Researcher: The starting design is a nanobody with this sequence: EVQLVESGGGLVQPGGSLRLSCAASGFTIILYAMSWVRQAPGKGLEWIGRILSVGVTSYNPSLQSLVTISRDNSKNTLYLQMNSLRAEDTATYYCARSLRTRPYVLEYWGQGTTVTVSS

Its target is CpcD from the Terrabacteria group: MPSIESPVQICCPRLPLAIYREVRAHLRQVEGVEVELLPQMSLQFDYLQSQVGGIDIRYTQAATTQSVERVGQILAYYGDRYGSWQAI

Predicted starting complex, target first:
């Protein structure tokens, strides 16, 4: 069983809630991937940010190298369209 | 056994570009966060940037316009592209693998490759 970076916590500032939900749904289809949305806990400057603070990605024992590759591809798709992901 | 071997260093003129490589063995590179770090002669370590398993990058703000980190999964290799090099970029450049659960904690290091920027 490979050792995989877990958890991975990332955000995309200004990504709308509807798109975060789409990302979560997409990522959850990948074998061995568990995904939850993180709450927004920002202060005043963050009124321009999304209602969601980020995404928490975790891998189960069923995850493979292909799972990690697919997660990366999905995240790249949304990053290209909505703005780069940032590590939390 | 985990090994990281940097290459691609050498002498380059100011304003030039250089791509460094870090060949990994004993683990699959995309399963971990990976970093580039440099050390100028007589100076402390300076973190350049990091790429997470999922491909998300973070950079030292002072360097982010000059550097790009990428990977080639088929070669199990990490890259550092450096542009607009200056004399102060003269350093030994290291790649490092993070702990599985703590991407900012660097657990394995390569031997380094030396870059000299000189007229």
């Amino acid at each position: 069983m490979p050792s995989i970076e877990s958890p991975v916590q990332i955000c995309c500032p200004r990504l709308p809630l509807a798109i975060y939900r789409e990302v979560r749904a997409h990522l959850r289809q990948v074998e061995g991937v568990e995904v939850e949305l993180l709450p927004q806990m920002s202060l005043q400057f963050d009124y321009l940010q999304s209602q969601v603070g980020g995404i928490d990605i975790r891998y189960t024992q069923a995850a493979t190298t292909q799972s990690v590759e697919r997660v990366g591809q999905i995240l790249a798709y949304y990053g290209d369209r909505y703005g780069s992901w940032q590590a939390i | 056994e985990v090994q990281l071997v940097e290459s691609g260093g050498g002498l380059v003129q100011p304003g030039g570009s250089l791509r460094l490589s870090c060949a990994a063995s004993g683990f699959t590179i995309i399963l971990y966060a990976m970093s580039w770090v440099r050390q100028a002669p007589g100076k402390g370590l300076e973190w350049i940037g990091r790429i997470l398993s999922v491909g998300v990058t973070s950079y030292n703000p002072s360097l982010q316009s000059l550097v790009t980190i990428s990977r080639d999964n088929s070669k199990n290799t990490l890259y550092l592209q450096m542009n607009s090099l200056r004399a102060e970029d003269t350093a030994t450049y290291y790649c490092a693998r993070s702990l599985r659960t703590r991407p900012y904690v660097l657990e394995y290091w390569g031997q380094g490759t030396t870059v000299t920027v000189s007229s």

How does the nanobody sit?

Modeller: All structures and binding effects here are computed from a model's assessment of the interface, not measured. In the binder's CDR1, I30 rests on target helix residues T65 and E69, L31 lies against target I4 and V68, and Y32 hydrogen-bonds to target S3. Binder L31 and S53 both hydrogen-bond to target E5, in the N-terminal loop. In CDR2, L52 meets target A87, V54 meets target V8, V71 and L75, and V56 meets target I10, W85 and Q86. From CDR3, R100 lies along target S3 and I4.

Researcher: Does binding rise after L52I+S53A?

Modeller: No, it is predicted to fall sharply. No reliable pose emerges. Alanine lacks the serine hydroxyl that can bond to target E5, which may contribute.

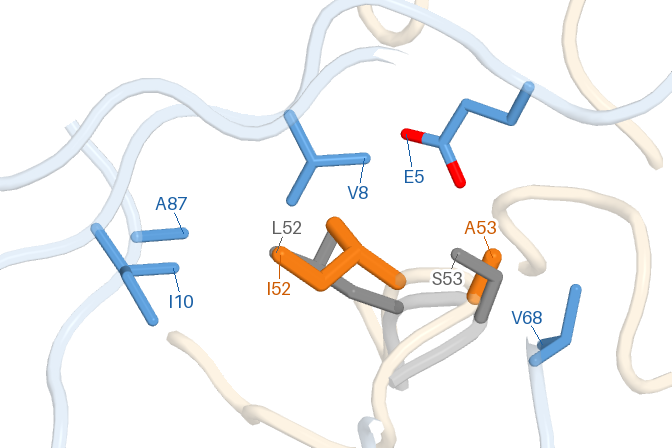
L52I+S53A near target E5 and A87, with old side chains gray, new ones orange and target residues blue. Here and below, any dashes link polar atoms that lie close in one sampled model; only those that persist from model to model count as bonds in the text.

Researcher: In which direction does L52I+S53R+V56S push binding?

Modeller: Steeply downward, in the prediction. Arginine could in principle pair with target E5, but the binder has no dependable placement. Serine also offers less nonpolar surface than valine to target I10 and W85.

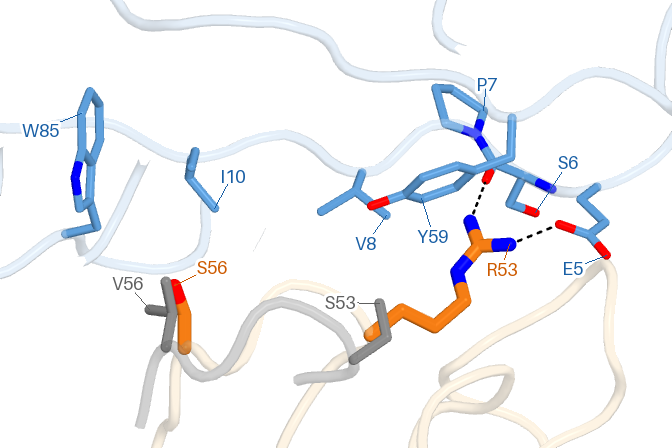
S53R and V56S near target E5, I10 and W85.

Researcher: Is L31V+L52H+S53E expected to increase affinity?

Modeller: No, a large decrease is expected. The pose is uncertain, but glutamate might repel target E5, and valine has less reach than leucine toward target I4 and V68.

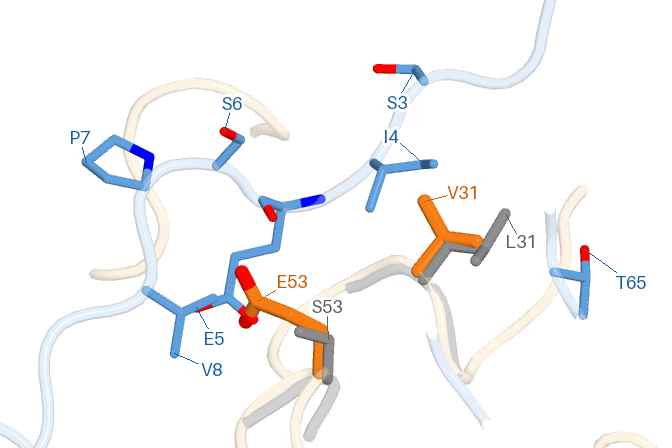
L31V and S53E laid onto the earlier pose, near target I4 and E5.

Researcher: Verdict on L31I+Y32N?

Modeller: Strongly detrimental, as modelled. The new contacts cannot be assigned. Isoleucine branches closer to the backbone that bonds to target E5, and asparagine removes the ring lying against target S3; either could matter.

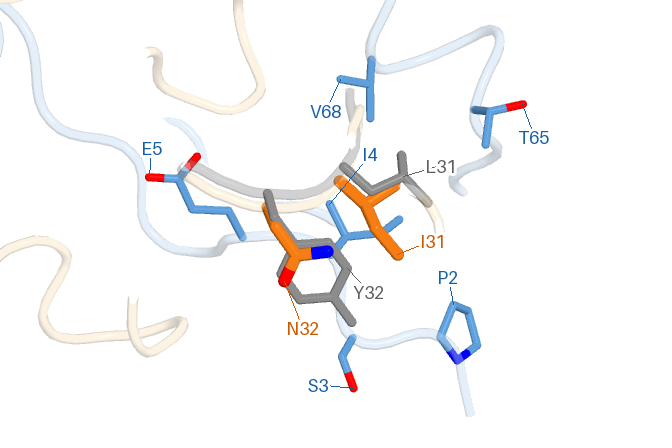
L31I+Y32N near target S3, I4 and E5.

Researcher: Gain, loss or no change from L31V+R100W?

Modeller: A large predicted loss. Binder R100 hydrogen-bonds to the backbone of target I4, which rigid tryptophan may be unable to do. With L31 also shortened and the pose unresolved, the cause stays open.

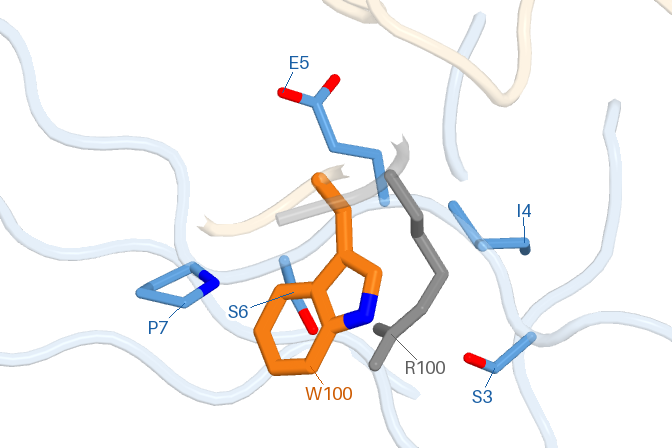
R100W near target S3, I4 and S6.

Researcher: Does binding rise after I30Q+L31Y+R100S?

Modeller: No, computed binding drops steeply. The complex has no trustworthy arrangement. More polar side chains replace the aliphatic pair against the target helix, and serine probably cannot reach target I4 as arginine does.

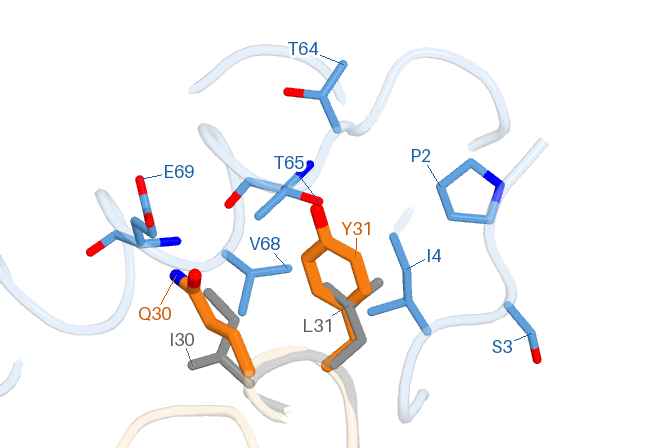
I30Q and L31Y laid onto the earlier pose, near target T65, V68 and E69.

Researcher: Which way does L52T+S53V+R100F push binding?

Modeller: Far downward, by prediction. No clear pose remains. Valine and phenylalanine side chains cannot hydrogen-bond, so the hold on target E5 and I4 may suffer.

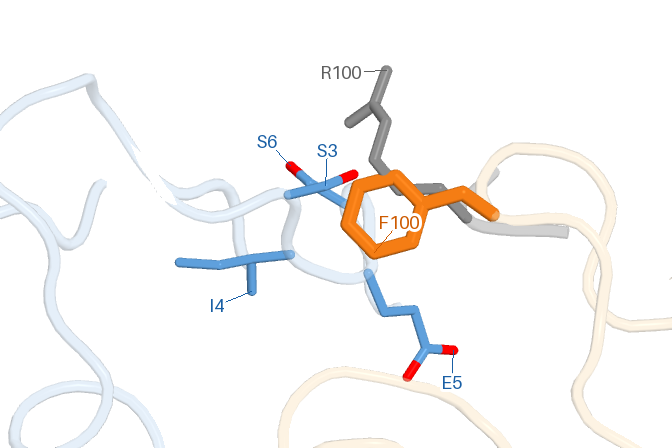
R100F laid onto the earlier pose, near target S3 and I4.

Researcher: Is A33G+L52I+V56I expected to increase affinity?

Modeller: No, a large decrease is expected. The isoleucines keep their predecessors' target partners, and glycine, like alanine, only grazes target E5. Binder I30 gains target V68 while binder V54 loses target V8. These small shifts do not explain such a drop.

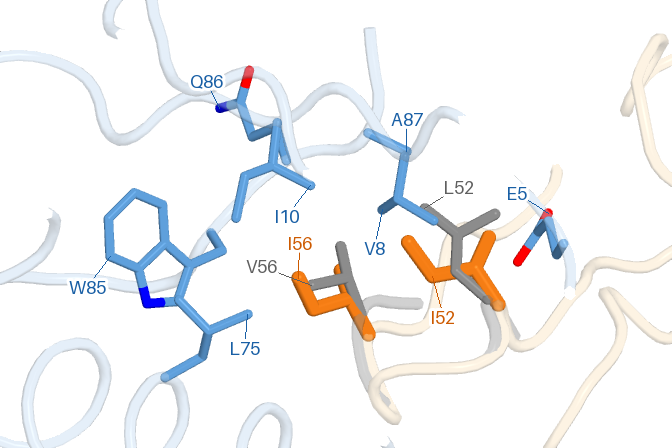
L52I and V56I near target I10, W85 and A87.

Researcher: Verdict on V54T+Y104R?

Modeller: Predicted to be beneficial, so this variant replaces the start as the parent sequence. Threonine keeps valine's branched shape and its contacts with target V8 and L75, but loses target V71. Arginine brushes target I88, whereas tyrosine has no lasting contact. A positive charge may suit that end of the target chain, though neither substitution is isolated.

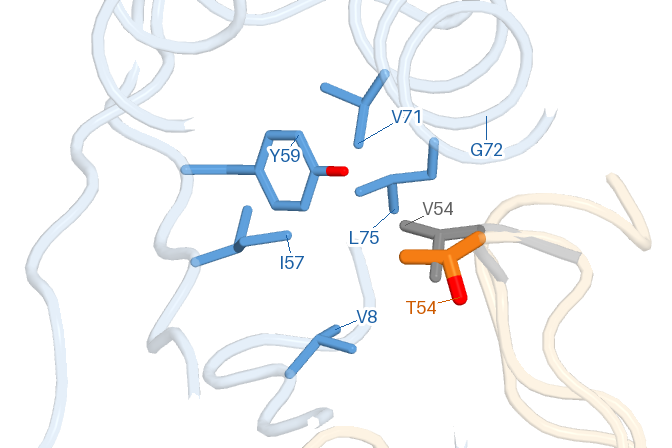
V54T near target V8, V71 and L75.

Researcher: Gain, loss or no change from L52R+T101N?

Modeller: A large computed loss. In the parent sequence, L52 touches target E5 and A87. Arginine forms a salt bridge with E5 but leaves A87, which binder V56 picks up. Binder position 101 remains marginal to target S6. The salt bridge may not repay the cost of stripping water from its charges.

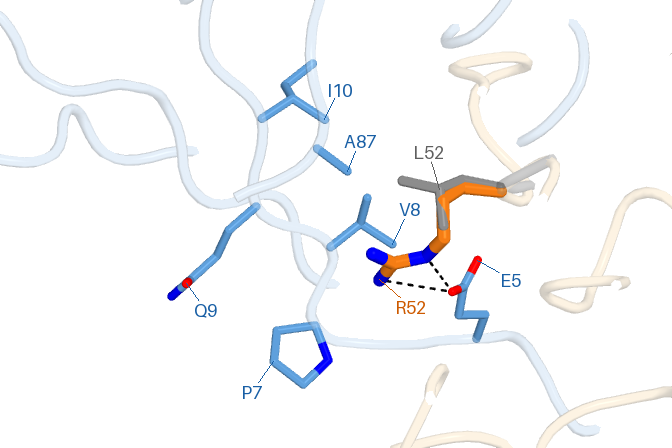
L52R near target E5 and A87.

Researcher: Does binding rise after L31F+T54V+V56I?

Modeller: No, it is predicted to fall a long way. Despite the added hydrophobic surface, no convincing pose appears. Phenylalanine may crowd target I4 and V68, or isoleucine may fit less well beside target I10 and W85.

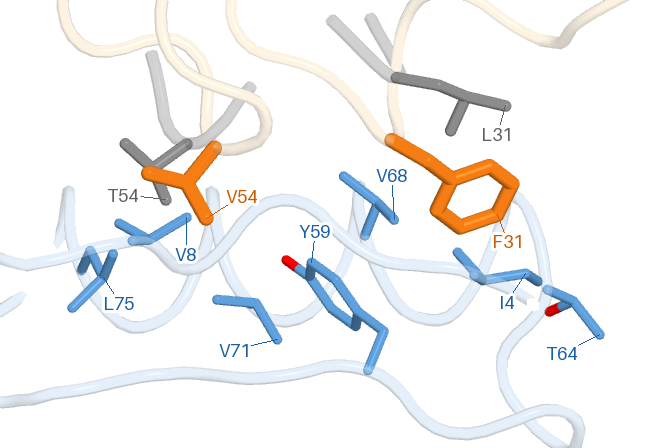
L31F and T54V near target I4, V8, V68 and L75.

Researcher: In which direction does S53R+T54S+R104I push binding?

Modeller: Sharply downward, as modelled. The placement is unreliable. Arginine may be too long for serine's spot beside target E5, while T54S removes a methyl group near target V8 and L75.

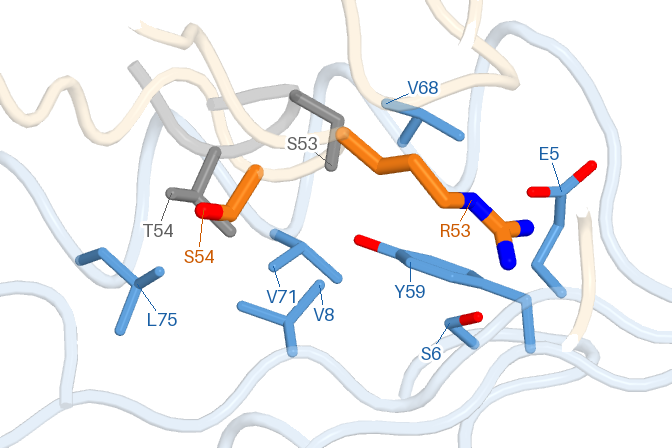
S53R and T54S near target E5, V8 and L75.

Researcher: Is L31W+A33N+V56Y expected to increase affinity?

Modeller: No, a steep decrease is expected. Every substitution adds bulk, so crowding around target I4, E5 or W85 is plausible, though there is no firm pose to confirm it.

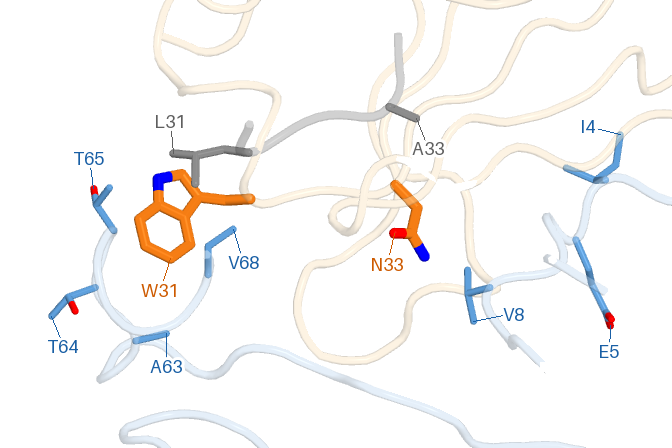
L31W and A33N near target I4, E5 and V68.

Researcher: Verdict on Y32M+A33S+S98G?

Modeller: Beneficial in the prediction, and all three enter the parent sequence. Methionine gives up tyrosine's hydrogen bond to target S3 but lies against both S3 and I4, perhaps because its flexible chain follows that loop. Binder S33 only skims target E5, and position 98 stays out of steady contact. Elsewhere, binder L31 gains target P2 and T65, and framework N73 hydrogen-bonds to target E69. Binder I30 loses target V68, and R100 loses target S3 and its bond to the I4 backbone. The credit belongs to the combination.

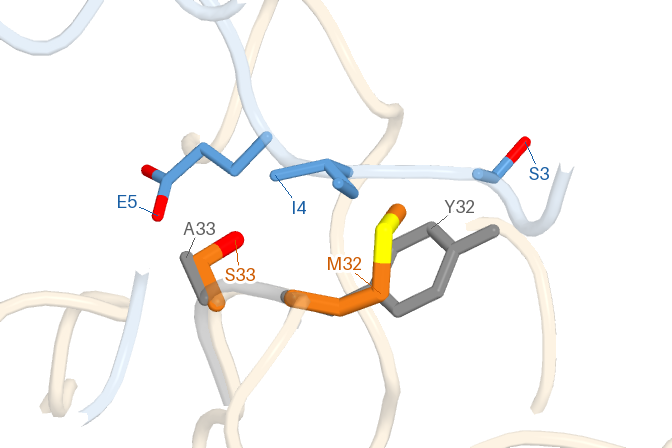
Y32M and A33S near target S3, I4 and E5.

Researcher: Gain, loss or no change from S33A+L99S+P103S?

Modeller: A predicted gain, making this the parent sequence. The contacts do not explain it: binder positions 33 and 103 graze target E5 before and after, and 99 has no stable partner. Replacing leucine and proline might let CDR3 settle differently.

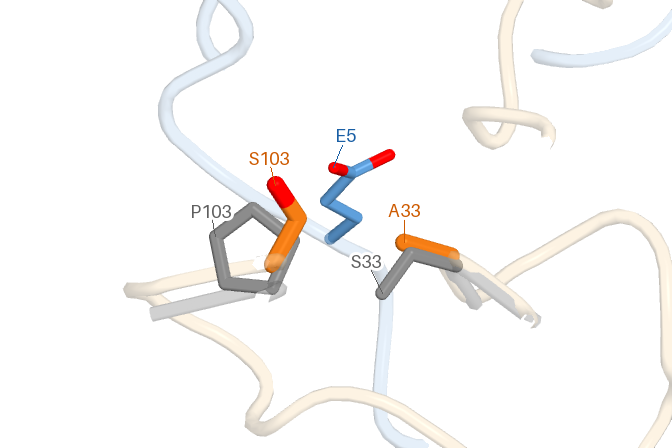
S33A and P103S near target E5.

Researcher: Does binding rise after M32Y+T54V+R104Y?

Modeller: No, modelled binding falls sharply. Binder Y32 hydrogen-bonds to target S3 but lacks methionine's contact with I4. Binder V54 trades target V8 for V71, and Y104 loses the hydrogen bond that R104 now makes to the target I88 backbone. This reversal supports M32, T54 and R104 as a group.

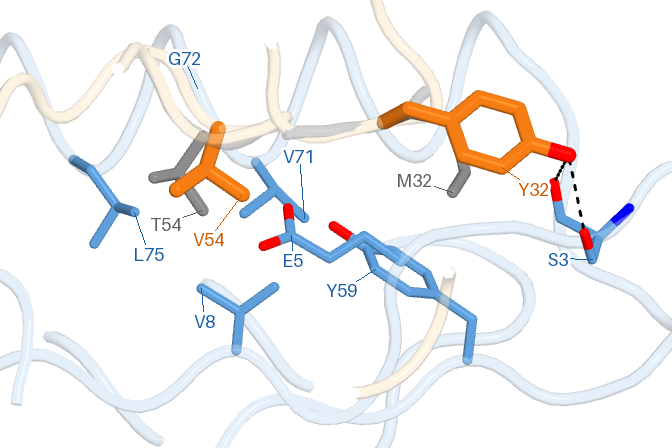
M32Y and T54V near target S3, V8, V71 and L75.

Researcher: Which way does L31V+L52F+S53D push binding?

Modeller: Far downward, by computation. The binder finds no definite position. Aspartate would bring negative charge beside target E5, and the other substitutions may disturb the leucine packing around it.

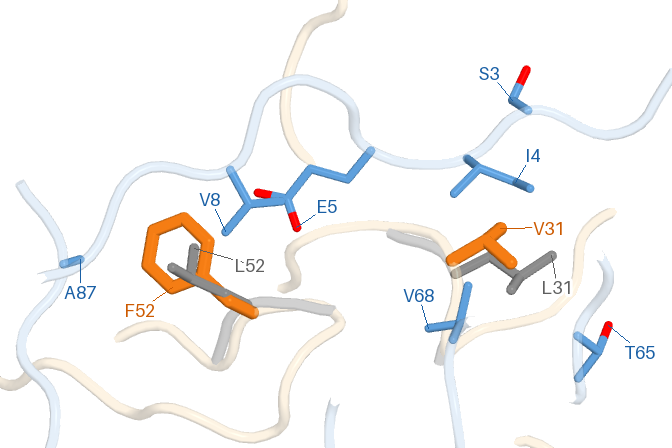
L31V and L52F laid onto the earlier pose, near target I4, E5 and A87.

Researcher: Is L31D+R100M expected to increase affinity?

Modeller: No, a large decrease is expected. The geometry is uncertain, but aspartate would put a charge against nonpolar target I4 and V68. Methionine also lacks the side-chain donors of binder R100, which now bonds to the target S6 backbone.

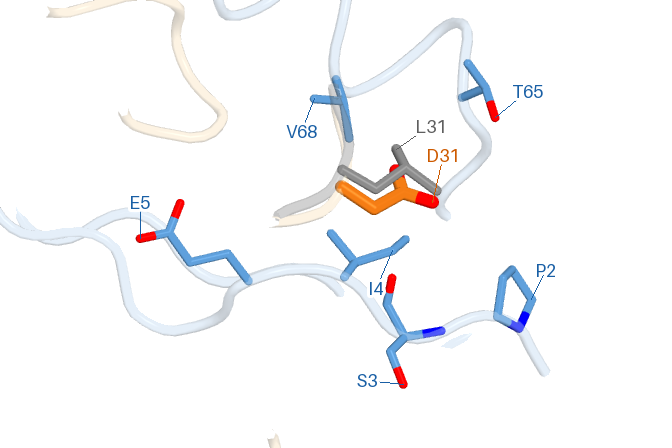
L31D laid onto the earlier pose, near target I4, T65 and V68.

Researcher: Gain, loss or no change from L31Y+M32T+T54S?

Modeller: A heavy predicted loss. No credible pose results. Tyrosine may fit poorly between target I4 and the helix, while the smaller threonine and serine may loosen packing on target S3, I4, V8 and L75.

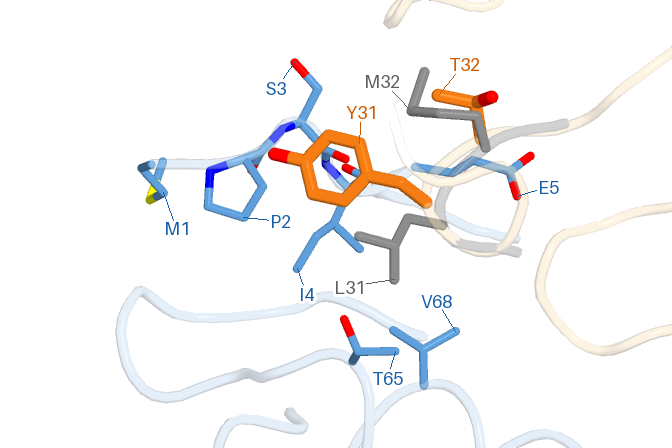
L31Y and M32T laid onto the earlier pose, near target S3, I4 and V68.

Researcher: Which design comes out best?

Modeller: The one carrying Y32M+V54T+S98G+L99S+P103S+Y104R, with A33 restored. Its interface is modelled with confidence, and it is predicted to bind far better than the start: EVQLVESGGGLVQPGGSLRLSCAASGFTIILMAMSWVRQAPGKGLEWIGRILSTGVTSYNPSLQSLVTISRDNSKNTLYLQMNSLRAEDTATYYCARGSRTRSRVLEYWGQGTTVTVSS

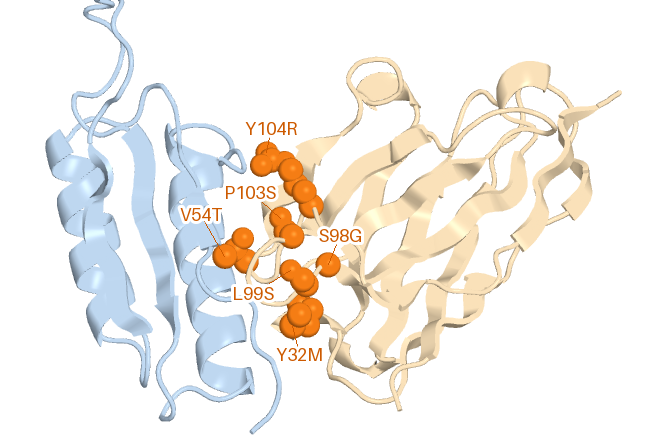
The final complex, with the target pale blue, the binder pale orange and side chains that differ from the start as orange spheres.

Researcher: What does this target want from a binder?

Modeller: The predictions favor hydrogen bonds along its N-terminal loop, flanked by medium-sized packing residues. On the binder, that means leucine at 31, against target I4, T65 and V68 with its backbone bonded to E5; a small hydroxyl at 53 for target E5; flexible methionine at 32 for target S3 and I4; and arginine at 100 for the target S6 backbone.

Around these, they favor aliphatic I30 on the target helix, L52 on target E5 and A87, compact T54 on target V8 and L75, and V56 on target I10, W85 and Q86. Polar binder residues N73 and R104 add hydrogen bonds to target E69 and I88, respectively.

They disfavor aromatic bulk at 31, charge at 31, 52 or 53, and even conservative swaps in this core. Every variant replacing L31, L52, S53, V56 or R100 is predicted to be far worse, although those substitutions always come with others, so their individual costs remain inferences.